The target was a HutD-family protein from Clostridia: MELRHLTPDDYRTSRWSGGETCELLLLPEGTSYAERSFSLRVSSATVEDTHSVFTSLPGVRRFLSPLDGTLHLRHDGGSEITLAPLAVHAFDGGAHTECTGRARDFNLMLRGVSGSLRHVLGGTQTLTHDGIYGFFLPQGGVCAVNGDVHTLRPFDLLVLSRGRGACVTLPDTDALCFDAAL

The starting design was a 72-residue minibinder: SRIPPDFDGDRVPVEDLVPLSEADAQAVLDARAAGDARGLSDELADVVRNPVAFVPIRDPAGRTVYYRLRRD

Computed backbone of the complex, before any changes:
């Protein structure tokens, strides 16, 4: 098992007049979003008070959660989907997806691997497979991994590789947790 | 608004998208496959050199329409 405690100093951030995108994690090492060579990408973005659209990413499964506001989505001209803060919505990255509303989001992208993103509140988990696991605490907090204490600030990311059998205890606050079969 | 050349966002304000004709989009795709942007306009050559500036979006009818990002 390998453990990485990532902070904003580790992230790649692009900022422009229309918003900001922060890439927290990109796996495998040496891949890129631009070349679409990744298996797993974690990002967080803001878009200014405008109507926005998602880049079409065929073969990519997406999980989206607003961190601090409400987002409204529409896929392929279908019914509107309203996401309250920390609601998690899974969708096909190849779809036509439009978005309205102002909130910082949290995105998990999976390509060619299975996995999920979930909102949880506290608890202890024993991890069941050797994949990638991530823990993100919007308000920060203290986690324990096999009894070892890790203090996460807001926007920190705790990443476990080959985590099967690890015991993770989360504080009684909101967490976004992901897993991927890498 | 200006989007930097290394912008890696996947959610783009609609106002920053400029549609490419099918011919121009195909020219960009062909140039990327060949590794060669010779013969393209400066605008399309910039799109070839900056992959994140070439934005595929599926329209509601299920077809892929290619856009370039608006330059400042």
């Amino acid at each position: 098992m390998e453990l990485r405690h990532l902070t904003p100093d580790d992230y790649r951030t692009s900022r422009w007049s229309g918003g900001e995108t922060c890439e927290l994690l990109l796996l495998p090492e040496g891949t890129s979003y631009a070349e679409r060579s990744f298996s797993l990408r974690v990002s967080s973005a803001t878009v200014e008070d405008t109507h926005s659209v998602f880049t079409s990413l065929p073969g990519v499964r997406r999980f989206l959660s607003p961190l601090d506001g409400t987002l409204h989505l529409r896929h392929d001209g279908g019914s509107e989907i309203t996401l309250a803060p920390l609601a998690v919505h899974a969708f096909d990255g190849g779809a036509h997806t439009e978005c309205t509303g102002r909130a910082r989001d949290f995105n998990l992208m999976l390509r060619g691997v299975s996995g999920s993103l979930r909102h949880v509140l506290g608890g202890t988990q024993t991890l069941t497979h050797d994949g990638i696991y991530g823990f993100f605490l919007p308000q920060g907090g203290v986690c324990a991994v096999n009894g070892d204490v890790h203090t996460l600030r807001p926007f920190d990311l705790l990443v476990l590789s080959r985590g099967r059998g690890a015991c993770v205890t989360l504080p009684d606050t909101d967490a976004l947790c992901f897993d991927a079969a890498l | 608004s200006r989007i930097p050349p290394d912008f890696d966002g996947d959610r783009v304000p609609v106002e920053d998208l400029v549609p490419l004709s099918e011919a121009d989009a195909q020219a960009v795709l062909d140039a990327r496959a060949a590794g060669d942007a010779r013969g393209l306009s400066d605008e399309l050559a910039d799109v070839v050199r900056n992959p994140v500036a070439f934005v595929p979006i599926r329209d509601p009818a299920g077809r892929t329409v290619y856009y370039r990002l608006r330059r400042d």

The target site spanned strands and loops, mixing aromatic residues (W16, Y33, F54), polar ones (S17, T55, H96) and charges of both signs (R41, R62, D76, D92, D105). All structures and binding effects here came from computer prediction, and none was measured in a laboratory.

In round 1, P to L at binder position 13 raised predicted affinity over the starting design, which had no reliable placement on the target. L13, in the binder's first strand, lay against target S17 and G18 and made a backbone hydrogen bond to S17. Proline lacks an amide hydrogen and fits strands poorly, so its removal may have helped this segment settle. The mutation was kept.

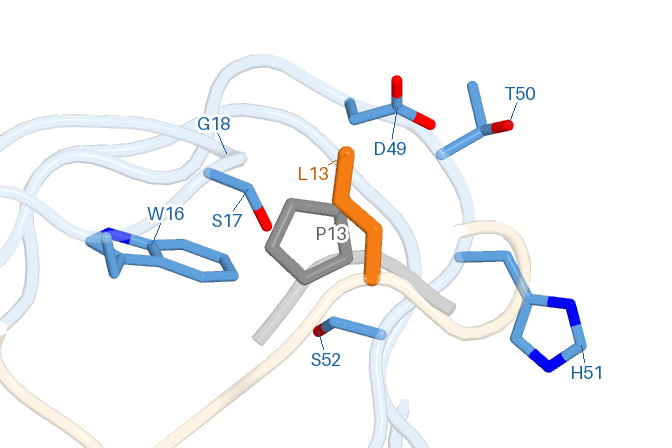
P to L at position 13, with the old side chain gray, the new one orange, and target residues including S17 and G18 blue. Throughout, dashed lines are the polar contacts of just the one model drawn; the discussion ignores those that don't recur across predictions.

Round 2 combined R to W at position 11 with L to F at position 13, probably leaving the modelled binding about as tight. The binder, however, docked differently. Its R11 had touched target W16 and F54 and paired with D105, whereas W11 lay among target V120, F135 and V168, and binder F13 met target R118 and V120. Similar outcomes can thus hide different interfaces. Neither mutation was kept.

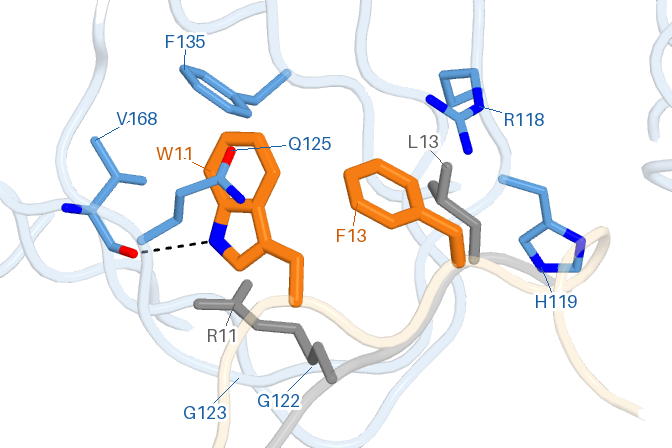
R to W at position 11 and L to F at position 13, with the old binder overlaid on the new pose near target R118, F135 and V168.

With R to S at position 11, the round 3 binder was predicted to fall far short of the best design so far. It could no longer be placed reliably. Serine is presumably too small to cover target W16 and F54, and it has no charge to offer target D105. Arginine stayed.

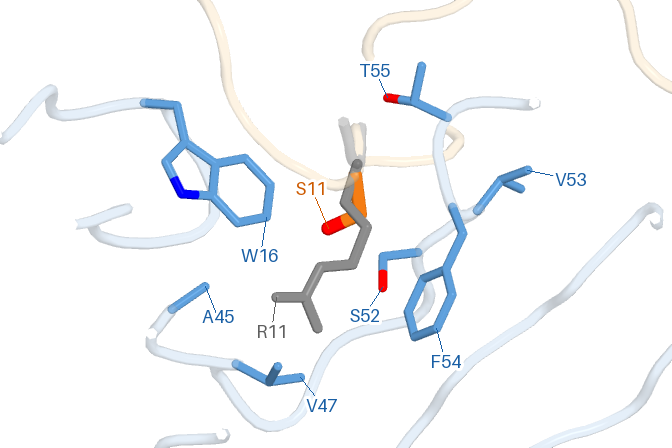
R to S at position 11, near target W16 and F54.

In the round 4 variant, with F to Y at position 7 and I to Q at position 57, predicted binding was far stronger than in the best design so far. In the binder's third strand, I57 had rested on target V53, while Q57 hydrogen bonded to target H96 and the backbone of target F54. Binder loop residue 7 kept touching target W16 but left R15. Binder R58 gained a salt bridge to target D92, although binder D8, L13 and R58 lost backbone hydrogen bonds. Glutamine's amide plausibly suited its polar partners, but neither mutation was tested alone. Both were carried forward.

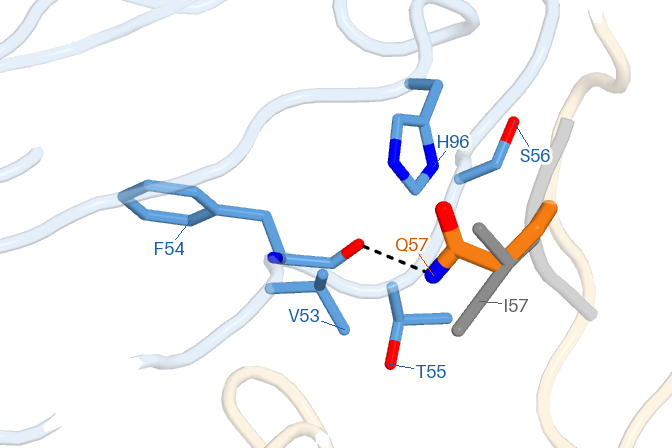
I to Q at position 57, near target V53, F54 and H96.

Against this new baseline, D to L at position 6 in round 5 kept predicted affinity about level. This loop residue still touched target S14 but lost its backbone hydrogen bonds to target R12 and S14, suggesting that they contributed little. Aspartate was retained.

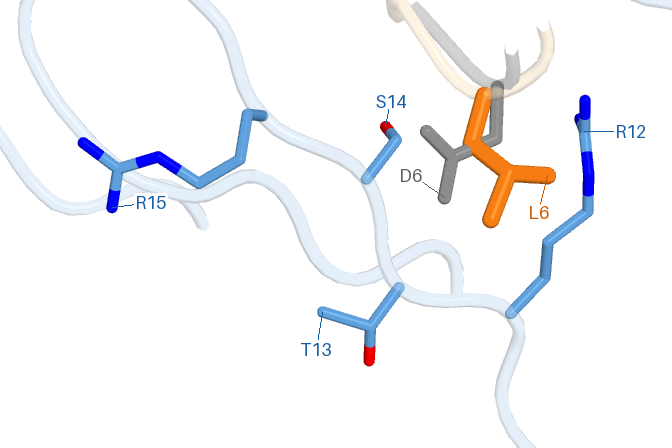
D to L at position 6, near target R12 and S14.

In round 6, L to I at position 13 was expected to leave the binder holding on about as tightly. Leucine had contacted target S17 and T50. Isoleucine contacted target S17 and G18 and made a backbone hydrogen bond to S17, while binder D6 lost one to target S14. Either aliphatic shape seemed acceptable, and leucine stayed.

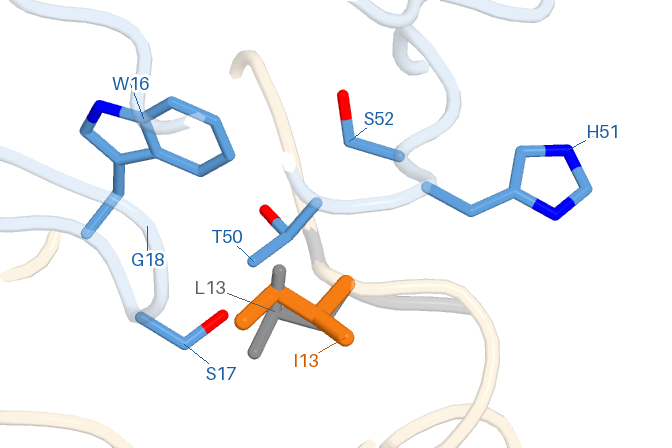
L to I at position 13, near target S17, G18 and T50.

With R to D at position 58 in round 7, the modelled binder greatly underperformed the best design so far. This third-strand arginine had formed salt bridges with target D76 and D92 and leaned on A95. Aspartate only grazed target G94 and H96, and binder P56 lost its contacts with target T55 and S56. A short, negative side chain was likely a poor partner for an acidic patch, and it was dropped.

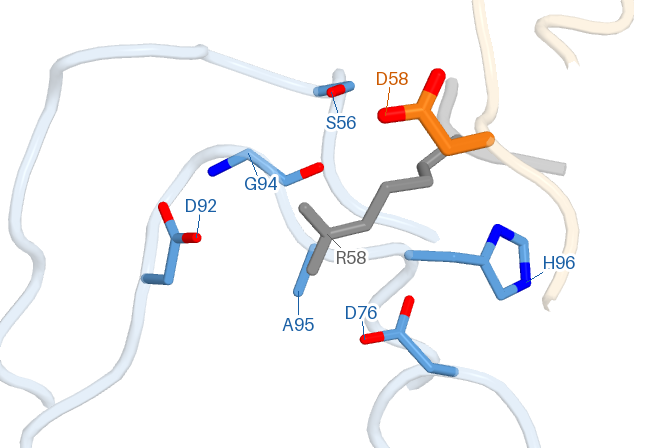
R to D at position 58, near target D76, D92 and H96.

In the round 8 variant, V to A at position 14, computed binding was about as strong as in the best design so far. This loop residue lost touch with target S52 but kept its packing and backbone pairing with target H51. Binder L17 and V55 picked up contacts with target V53 and T55, respectively, perhaps compensating. Valine was retained.

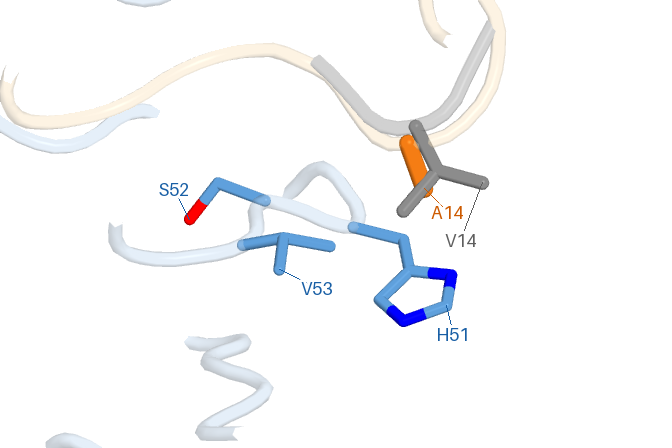
V to A at position 14, near target H51 and S52.

Round 9 tried R to W at position 11 alone, which sharply lowered predicted affinity from the baseline. Tryptophan still touched target W16 and F54 and added A45, T46, V47 and S52, but the salt bridge to target D105 was gone. Binder G9 lost its hydrogen bond to target T55, and binder D8 came near the like charge of target E23. The bulky ring may have disturbed the neighboring loop, and it was not kept.

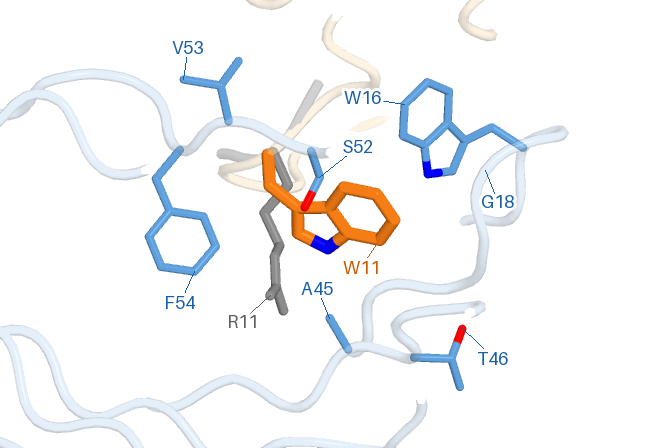
R to W at position 11, near target W16, A45 and F54.

G to A at position 9, in round 10, probably left the modelled grip on the target unchanged. The loop glycine's backbone had hydrogen bonded to target T55, whereas alanine merely brushed target Y33, and binder L13 slipped away from target T50. These contacts seemed dispensable on their own. Glycine stayed.

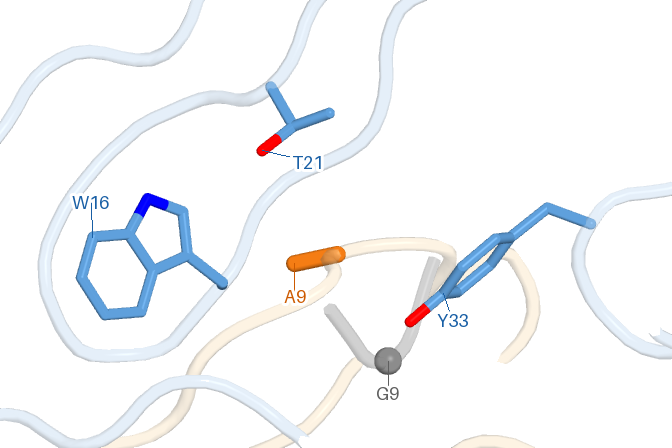
G to A at position 9, near target W16, T21 and Y33.

With R to F at position 58, the round 11 binder was predicted to trail the best design so far by a wide margin. No dependable pose emerged, so there were no new contacts to interpret. An uncharged ring cannot replace the salt bridges to target D76 and D92, a likely cause of the loss. The mutation was discarded.

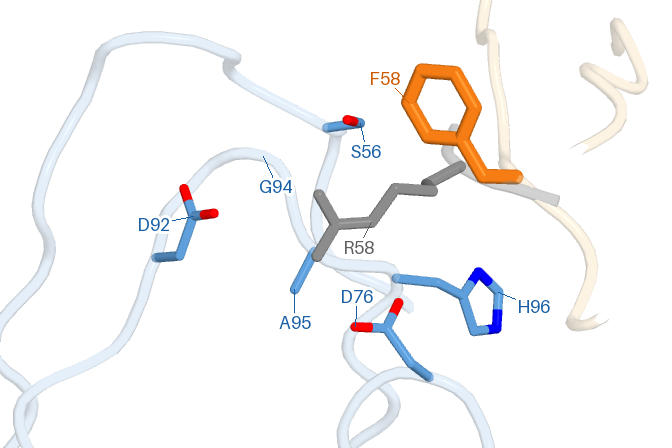
R to F at position 58, near target D76, D92 and A95.

In the round 12 variant, with R to V at position 11 and V to I at position 12, predicted binding roughly equalled that of the best design so far. Binder V11 gave up the salt bridge to target D105 but still covered W16 and F54, and binder I12 preserved the backbone pairing with target V53. Binder P4 gained contact with target W16, while binder D10 and L13 lost some packing. Charge at position 11 thus seemed optional, at least in this pair, where aliphatic packing remained. Neither mutation was adopted.

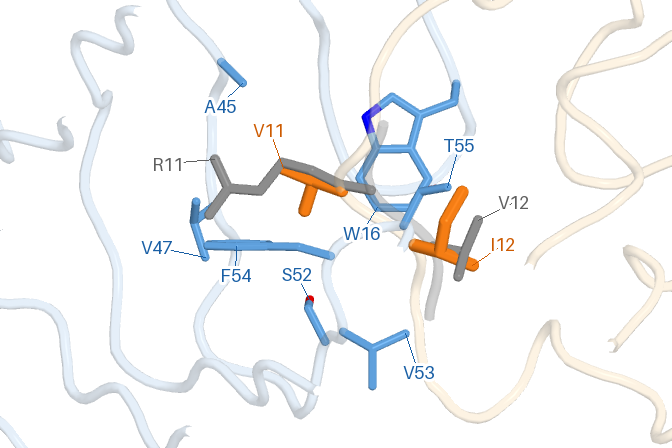
R to V at position 11 and V to I at position 12, near target W16, V53 and F54.

Relative to the best design so far, R to L at position 58 in round 13 greatly reduced computed affinity. Leucine only skimmed target S56, G94 and H96, and the salt bridges to target D76 and D92 disappeared. Hydrocarbon alone apparently could not stand in for this arginine, which was retained.

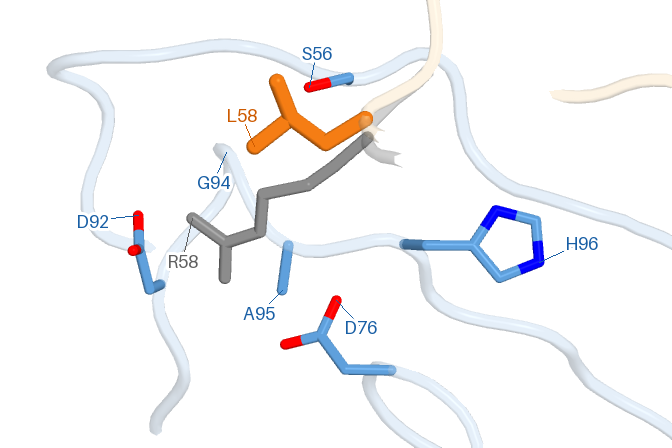
R to L at position 58, near target D76, D92 and G94.

Round 14 paired V to D at position 12 with R to Y at position 58, which was expected to leave the binder attached far less tightly. Binder D12 kept the backbone pairing with target V53. Binder Y58 lay against target S56 and P58 instead of engaging the aspartates, and new backbone bonds from binder D6 and D8 to target R15 did not make up the difference. The loss resembled the others at position 58, although binder D12 may have contributed. Both mutations were dropped.

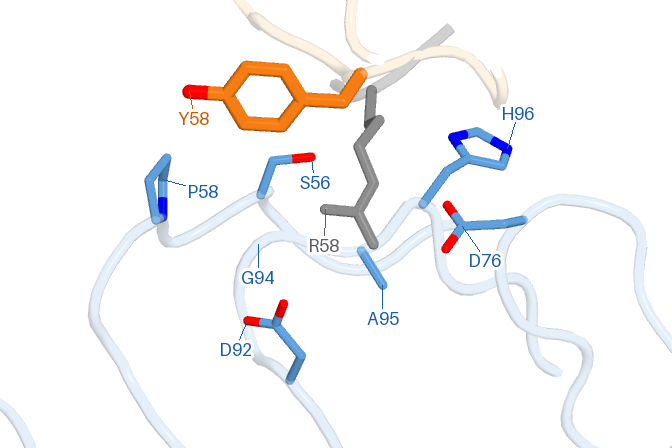
R to Y at position 58, near target S56, P58, D76 and D92.

With R to K at position 11 in round 15, the binder was predicted to outbind the best design so far. Lysine kept the salt bridge to target D105 and the contacts with W16 and F54, and added target A45 and V47, despite nearing the positive charge of target R62. Binder Y7 gained a hydrogen bond to the backbone of target S17, and binder D8 regained its backbone pairing with target R15. The slimmer side chain may have fitted this hydrophobic patch better while still delivering a charge. The mutation was kept.

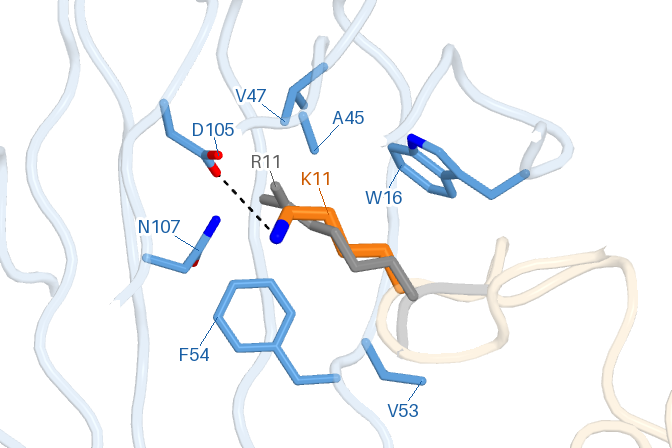
R to K at position 11, near target W16, A45, V47, F54 and D105.

The best design overall, predicted to bind far better than the start, carried Y7, K11, L13 and Q57: SRIPPDYDGDKVLVEDLVPLSEADAQAVLDARAAGDARGLSDELADVVRNPVAFVPQRDPAGRTVYYRLRRD

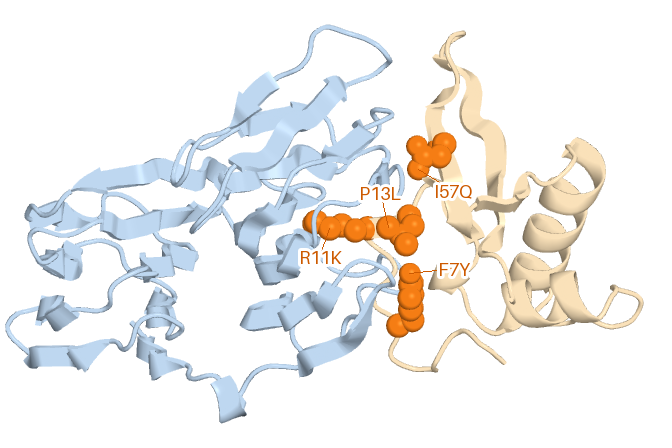
The final complex, with the target pale blue, the binder pale orange, and side chains that differ from the start as orange spheres.

The predictions favored a binder anchored at positions 11 and 58. At 58 they favored arginine facing target D76 and D92, since every variant with an acidic, aliphatic or aromatic replacement fared far worse. At 11 they favored an aliphatic stretch against target W16 and F54, best supplied by lysine, which also reached target D105. Serine and tryptophan were the residues to avoid there.

Around these anchors, the predictions favored leucine or isoleucine at binder position 13 rather than proline, and, as a pair, tyrosine at 7 against target W16 with glutamine at 57 bonding to target F54 and H96. The backbones of binder residues 10, 12, 14 and 56 paired with those of target T55, V53, H51 and S56, respectively, an arrangement likely worth preserving. Binder positions 6, 9 and 14 tolerated the substitutions tried but gained nothing from them.